Fitting a helical minibinder to a DUF4160 protein

The surface this binder covers is a stretch of beta sheet bordered by loops. It offers prolines, a methionine and aromatic rings to pack against, with positively charged side chains close by. It belongs to a DUF4160 domain-containing protein from Pseudomonadota, and the binder is a 65-residue design whose second helix lies across it. All structures and binding outcomes here are computed, and none has been checked by experiment.

The target, possibly one domain of the full protein: MDSGAITERGEDLYLMANVQPNESGLPFVVYISEKQGRHDARVKVGKPPNFTASVSVRPDVKVVAGKLSERELALVRQWIELNRDVIVAHWEGKMASSRDVLNALKAIPKS

The starting binder: QTFAERFWALMMSSKRRTPKAQRLFFDLTENLMIIKDKGKAKGKSKKEVEEEEEALFLEYLAELQ

A model of the two together, with the target as the first chain:
């Protein structure tokens, strides 16, 4: 059943932003969310339900849980540094929707 | 099937695809990874890690329902 992309984007854009490689310039999907209220902002690497890493956004960028190679982390760090204000605004509930978040995010340069 | 996969399946198969359920899922996935990371660092058995993961899963499932 091909229900995933259209249904999920149409139903739940306001909480979860699923950022595709062609949107971020990263070699994998990443995922950001609005605040849950227990920890600070995160970038989740992978697709639900099988995230492979959780990466902090501030005060510095590091792997909080799971695993990334040094190269993967460097790319994710570059993307976070480019987009920190948007990621944090979304986390803090200041963005009107996940669509607005996706429209504001910038891709890192291709090498 | 992992506990993250089980929580996801329950959330997606019900009328409980709510903002709360999604936030619980997001938090659960990180905490499950932390349990696994710490278990590896402390040399815990697979069974010990799974017991900790299950306890956390049941806590989140109760809050979902």
């Amino acid at each position: 059943m091909d229900s995933g992309a259209i249904t999920e984007r149409g139903e739940d854009l306001y909480l979860m932003a699923n950022v595709q490689p062609n949107e971020s310039g990263l070699p994998f999907v990443v995922y950001i969310s609005e605040k849950q209220g227990r920890h600070d902002a995160r970038v989740k690497v992978g697709k639900p339900p099988n995230f492979t890493a959780s990466v902090s956004v501030r005060p510095d960028v590091k792997v909080v849980a799971g695993k990334l190679s040094e190269r993967e982390l460097a790319l994710v760090r570059q993307w976070i540094e480019l987009n920190r204000d948007v990621i944090v605004a979304h986390w803090e509930g200041k963005m009107a929707s996940s669509r607005d978040v996706l429209n504001a995010l910038k891709a890192i340069p291709k090498s | 099937q992992t506990f993250a996969e089980r929580f996801w399946a329950l959330m997606m198969s019900s009328k409980r695809r709510t903002p709360k359920a999604q936030r619980l899922f997001f938090d659960l996935t990180e905490n499950l990874m932390i349990i696994k990371d710490k278990g590896k660092a402390k040399g815990k058995s697979k069974k010990e890690v799974e017991e900790e993961e299950e306890a956390l899963f049941l806590e989140y499932l109760a809050e979902l329902q």

A script chooses the substitutions, applying each round's set to the best design so far, the incumbent. Substituted residues always belong to the binder.

Round 1 tries Leu24→Ile on the second helix, where the leucine only grazes target Gln36. Predicted affinity is essentially unchanged, and the starting design stays. Isoleucine makes the same glancing contact, so the interface probably has little way to tell these isomers apart.

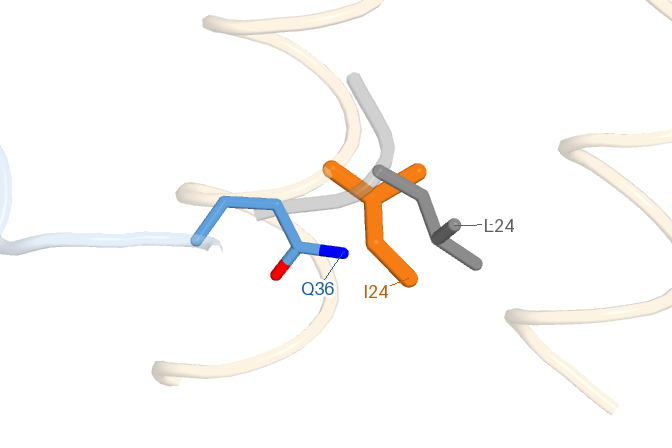
Leu24→Ile beside target Gln36, with the old side chain in gray, the new one in orange and the target in blue. In every panel, a dashed line is a polar contact in that particular model; the discussion ignores those that don't recur across predictions.

Round 2 combines Glu5→Tyr + Leu24→Phe + Ile34→Leu + Glu63→Tyr. Glu5, on the first helix, rests against target Pro49 and Asn50 and hydrogen-bonds to the latter. The others brush target Gln36, Ala65 and Arg38, respectively. Predicted affinity falls sharply, and the model cannot place the variant with confidence. Losing the glutamate's hydrogen bond may contribute, but no single substitution can be blamed.

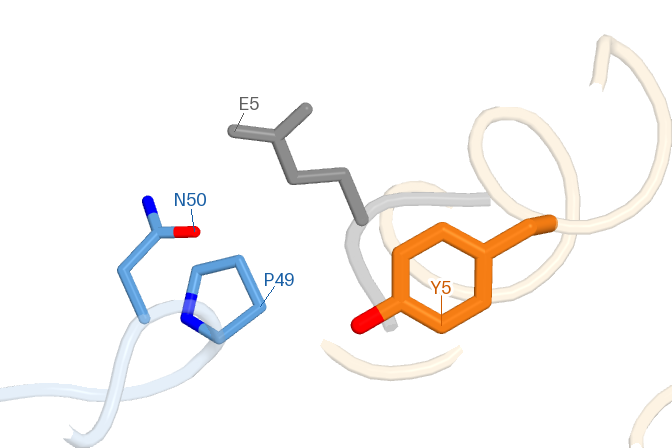
Glu5→Tyr near target Pro49 and Asn50, with the variant overlaid on the incumbent's pose.

Round 3 makes Asn31→Glu, at a second-helix position with no consistent target contact. By the model, the variant is about as likely to bind as before, and it is not kept. The glutamate finds no lasting partner either, which may be why the added charge matters so little.

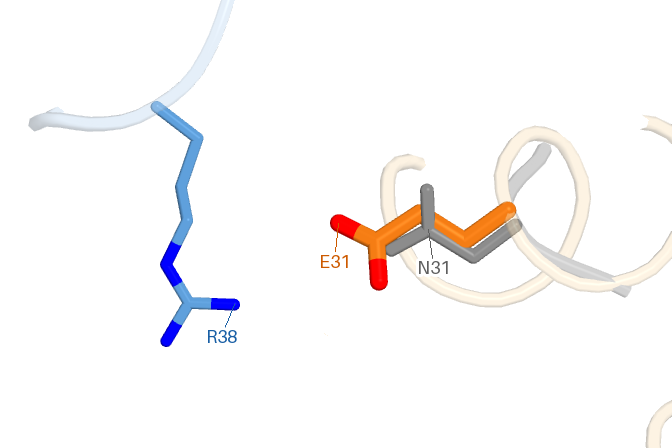
Asn31→Glu, shown with target Arg38.

Round 4 tests Leu24→Ile + Phe25→Leu + Glu30→Ala + Ile34→His. Leu24 and Ile34 hardly reach the target, while Phe25 lies against its Pro48, Pro49 and Phe51. Glu30 forms a salt bridge with target Arg42 and a hydrogen bond with target Ser54. The set is predicted to weaken binding greatly, and no reliable bound arrangement emerges. Alanine cannot make the glutamate's polar bonds and leucine lacks the broad ring, so either loss could be involved.

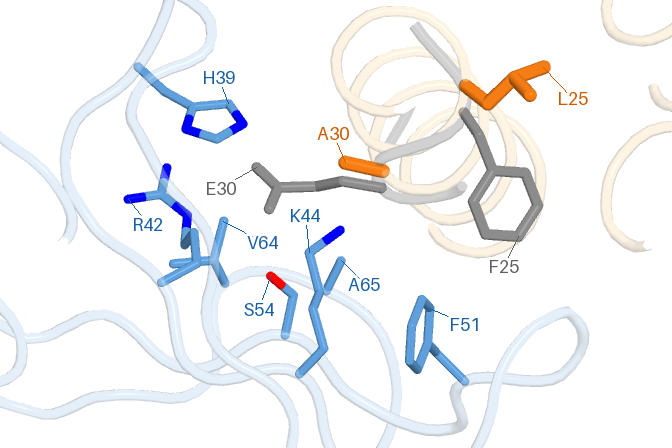
Glu30→Ala + Phe25→Leu overlaid on the incumbent's pose, near target Arg42, Phe51 and Ser54.

Round 5 brings Arg17→Gln + Phe25→Leu + Asp27→Val + Met33→Leu. Arg17, in a binder loop, skims target Asp12, and Phe25 covers the target's proline pair. Asp27 forms a salt bridge with target Arg38, while Met33 touches target Phe51, Ala53 and Ala65. Predicted affinity falls. Gln17 now meets target Leu13 and Val27 meets target Gln36, but the salt bridge is gone, Leu25 scarcely reaches the prolines, and neither new leucine holds target Phe51. Those losses plausibly outweigh the gains.

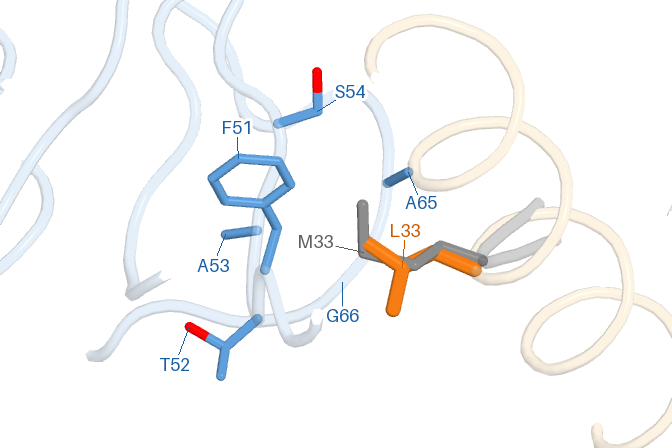
Met33→Leu among target Phe51, Ala53 and Ala65.

Round 6 introduces Gln22→Asp + Arg23→Met + Asn31→Glu + Ile34→Lys along the second helix. Gln22 and Arg23 both contact target Leu15, and the arginine also touches target Gln36 and pairs with target Glu34. Asn31 and Ile34 make little or no contact. Predicted affinity rises, and all four substitutions pass into a new incumbent.

Asp22 now sits against target Tyr14 and Met23 against target Gln36. Glu31 has no steady partner, and Lys34 puts a positive charge near target Arg42. With a salt bridge lost and like charges brought together, the contacts do not readily explain the gain.

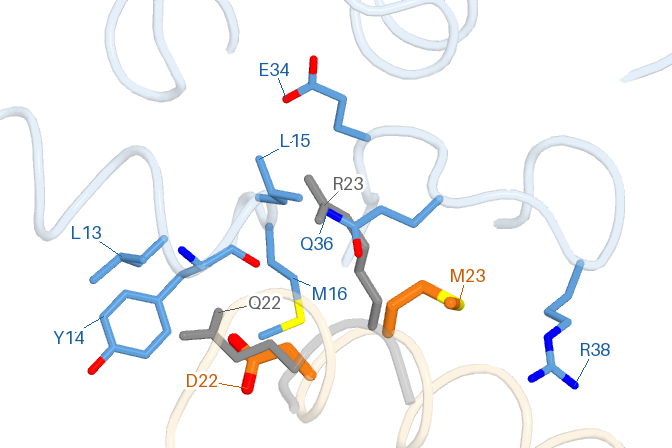
Gln22→Asp + Arg23→Met near target Tyr14, Leu15, Glu34 and Gln36.

Round 7 applies Met23→Arg, returning the residue beside target Gln36 to its original identity. The reversal is predicted to weaken binding, so methionine stays. Arginine touches target Leu15 and Gln36 but does not recover its salt bridge with target Glu34. A neutral side chain may be cheaper to tuck in here than an unpaired charge, and the result suggests that Met23 contributed to the previous gain.

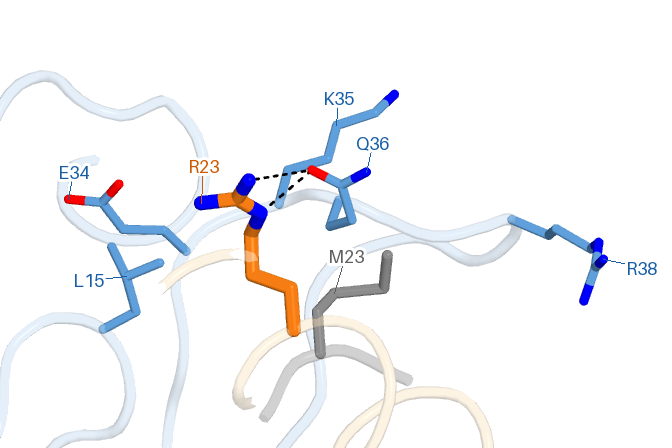
Met23→Arg with target Leu15, Glu34 and Gln36.

Round 8 tries Glu5→Ala + Met33→Tyr + Lys40→Arg + Tyr60→Asp. Glu5 bonds to target Asn50, and Met33 nestles among target Thr52, Ala53, Ala65 and Gly66. Lys40 is near the like-charged target Lys67, and Tyr60, on the third helix, grazes target Arg38. The model finds this variant far less likely to bind. Ala5 loses target Asn50, Tyr33 keeps only target Ala65 and Gly66, and Arg40 and Asp60 make no stable contact. Binder Asp37 also loses its hydrogen bond to the backbone of target Gly66, perhaps because the bulky tyrosine displaces that part of the helix.

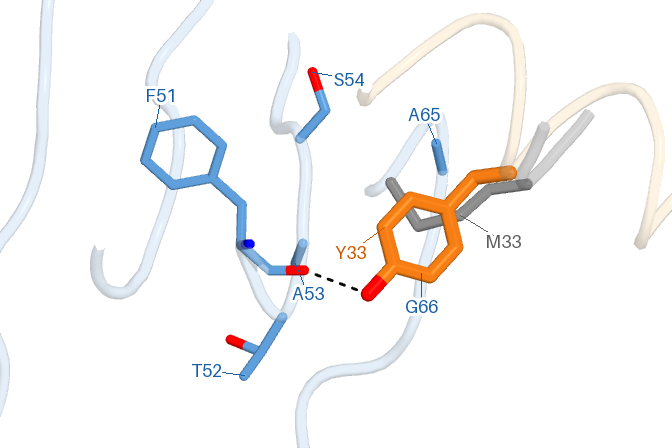
Met33→Tyr beside target Thr52, Ala53, Ala65 and Gly66.

Round 9 makes Ala4→Met + Arg17→Val + Phe25→Ile + Phe26→Val. The first two lightly touch target Pro49 and Tyr14, respectively, and Phe25 covers the prolines. Phe26 lies on target Met16, Ser33 and Lys44, with a backbone hydrogen bond to that lysine. Predicted affinity drops steeply, leaving no trustworthy pose to inspect. Two central rings give way to smaller, beta-branched side chains, which could cost both packing and helix stability.

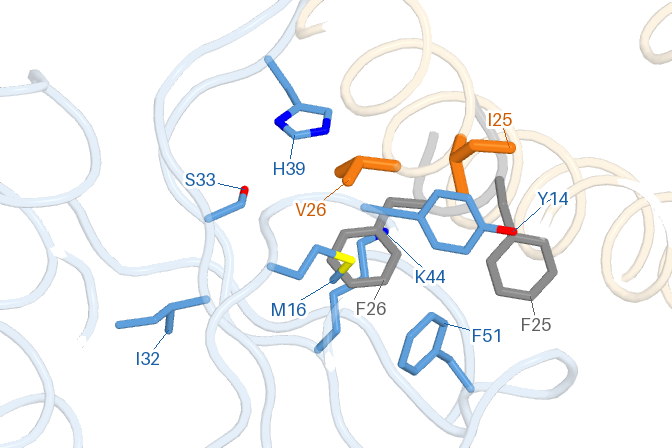
Phe26→Val + Phe25→Ile near target Met16, Ser33, Lys44 and Phe51.

Round 10 combines Pro19→Asp + Phe25→Trp + Glu30→Gln + Lys34→His. Pro19 touches target Leu15, Phe25 meets the prolines, and Lys34 neighbors target Arg42. In this incumbent, Glu30 forms salt bridges with target Arg42 and Lys44. Binding is predicted to be much weaker, and the binder's placement is uncertain. Removing the negative charge facing that basic patch is one plausible cause.

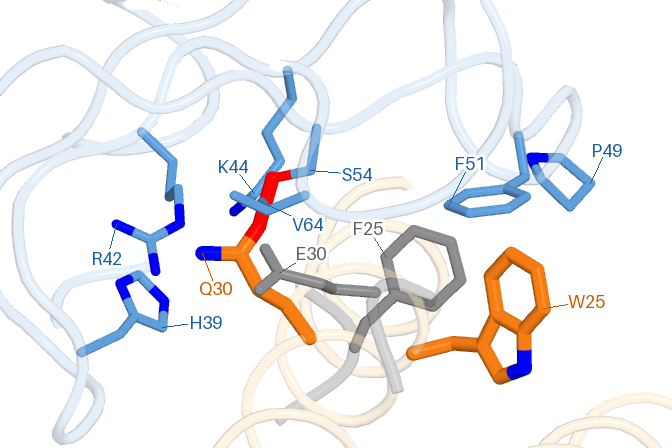
Glu30→Gln + Phe25→Trp with target Arg42, Lys44, Pro49 and Phe51.

Round 11 tests Tyr60→Pro, where the tyrosine makes only faint contact with target Arg38. Predicted affinity falls a long way. Proline has no steady target partner, and binder Met23 picks up target Leu15, changes that hardly account for the result. The likelier cause is within the binder: proline lacks the backbone amide hydrogen that a helix relies on and may disrupt the third helix.

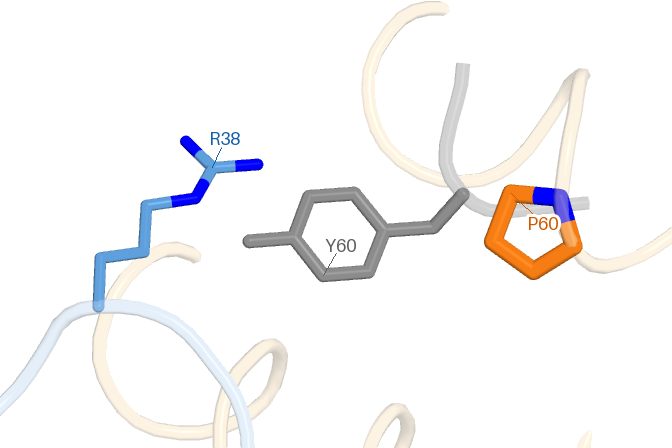
Tyr60→Pro near target Arg38.

Round 12 brings Glu5→Asp + Asp22→Pro + Asp27→Asn + Glu30→Gln. In order, these acidic residues engage the target at Pro49 and Asn50, at Tyr14, at His39 through a hydrogen bond, and at the basic patch. The variant is far less likely to bind, by the model, and has no dependable pose. Neutralizing Glu30 and putting proline into the second helix are both suspects, though this round cannot separate them.

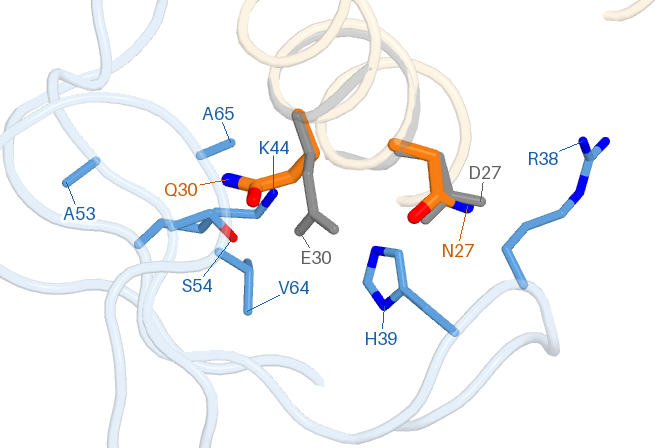
Glu30→Gln + Asp27→Asn overlaid on the incumbent's pose, near target Arg38, His39, Lys44 and Ser54.

Round 13 tries Glu5→Asp + Pro19→Leu + Asp37→Ala + Lys40→Arg. Glu5 contacts target Pro49 and Asn50, Pro19 touches target Leu15, Asp37 bonds to the backbone of target Gly66, and Lys40 lies near target Lys67. Together they are predicted to weaken binding severely. Leu19 adds contact with target Tyr14, but Asp5 retains only its hydrogen bond, and Ala37 and Arg40 have no lasting contacts. A looser hold at positions 5 and 37 may be responsible.

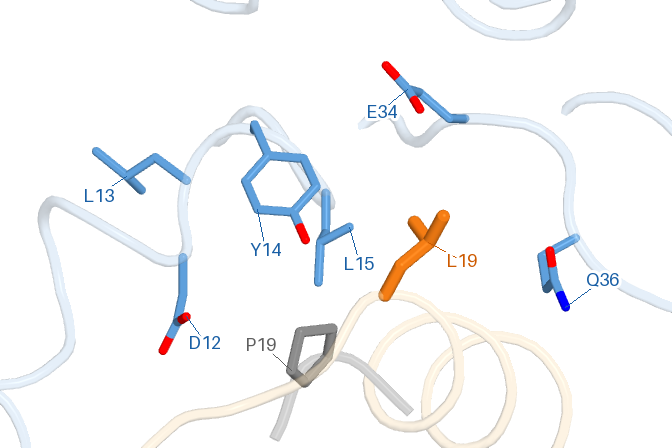
Pro19→Leu beside target Tyr14 and Leu15.

Round 14 isolates Glu5→Asp, shortening the side chain that lies along target Pro49 and Asn50. Predicted affinity falls, though less than in round 13. Aspartate keeps the charge and the hydrogen bond to target Asn50 but loses the packing, which suggests that glutamate's extra methylene supplies useful reach.

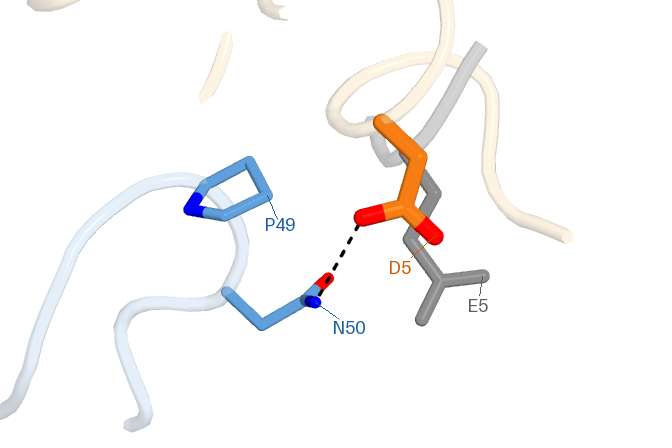
Glu5→Asp with target Pro49 and Asn50.

Round 15 makes Pro19→Asp + Leu24→Ile + Phe25→Val + Lys34→Ala. Pro19 and Phe25 rest on target Leu15 and the prolines, respectively, Leu24 has no regular partner, and Lys34 is close to target Arg42. A large fall in predicted affinity follows, with no convincing placement of the binder. Every variant that replaces Phe25 has lost ground, hinting that its ring matters, although each carries other substitutions too.

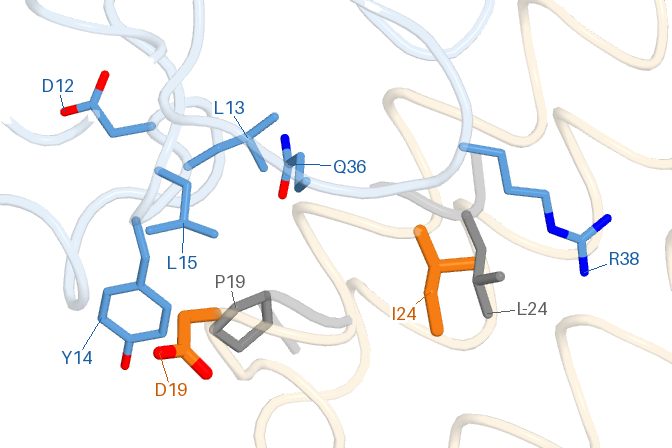
Pro19→Asp + Leu24→Ile near target Tyr14, Leu15, Gln36 and Arg38.

Round 16 reverses a charge with Glu5→Lys, again at the contact with target Pro49 and Asn50. This is predicted to weaken binding. Lysine reaches the proline but loses the asparagine, and new packing between binder Tyr60 and target Arg38 does not compensate. Taken with round 14, this implies that glutamate suits the site because it packs and hydrogen-bonds at once.

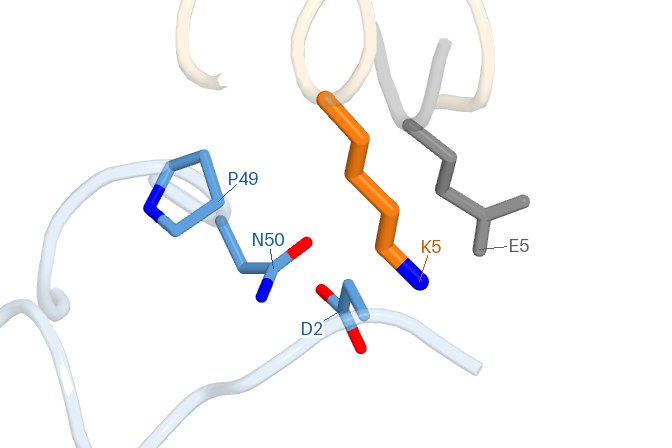
Glu5→Lys with target Asp2, Pro49 and Asn50.

Round 17 tests Phe26→Trp, enlarging the ring that lies on target Met16, Ser33 and Lys44. Predicted affinity rises, and the variant becomes the incumbent. Tryptophan preserves those contacts and the backbone hydrogen bond while extending to target Tyr31, Ile32, Gln36 and Arg42. Elsewhere, binder Asp22 gains a hydrogen bond to the backbone of target Leu15, and binder Glu30 loses its salt bridge with target Lys44. The broader indole probably covers the sheet well enough to outweigh that loss.

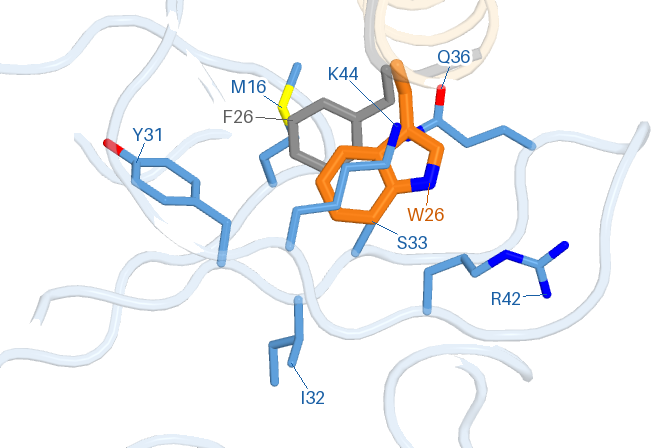
Phe26→Trp among target Met16, Tyr31, Ile32, Ser33, Gln36, Arg42 and Lys44.

The best design overall carries Gln22→Asp + Arg23→Met + Phe26→Trp + Asn31→Glu + Ile34→Lys. By the model, it is far more likely to bind than the starting design, and its interface is predicted with confidence.

Its sequence: QTFAERFWALMMSSKRRTPKADMLFWDLTEELMKIKDKGKAKGKSKKEVEEEEEALFLEYLAELQ

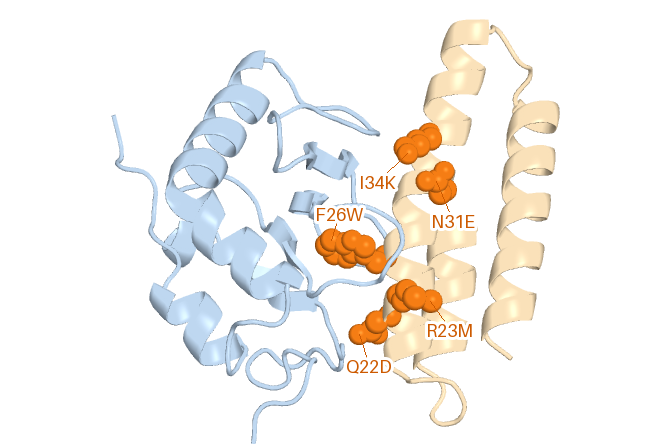
The whole final complex, with the target in pale blue, the binder in pale orange and the side chains that differ from the start as orange spheres.

Against this target, the predictions favor a second helix with a hydrophobic center. Tryptophan at binder position 26 spreads over the target's sheet, and methionine is preferred to arginine at 23, beside target Gln36. Single substitutions support both choices. Phenylalanine at 25, against the target's prolines and Phe51, and flexible methionine at 33, by target Ala53 and Ala65, also look worth keeping, though that evidence comes from combined substitutions.

Around that center, the predictions favor polar side chains that reach their partners. The clearest case is glutamate at binder position 5, which outperforms aspartate and lysine at target Pro49 and Asn50. The modelled interface also pairs binder Glu30 with target Arg42 and Ser54, binder Asp27 and Glu31 with target His39, and binder Asp22 and Asp37 with the backbone of target loops. The changes to avoid, by these predictions, are proline within the third helix and, less certainly, shrinking the central aromatic rings, crowding position 33, or removing the acids at 30 and 37.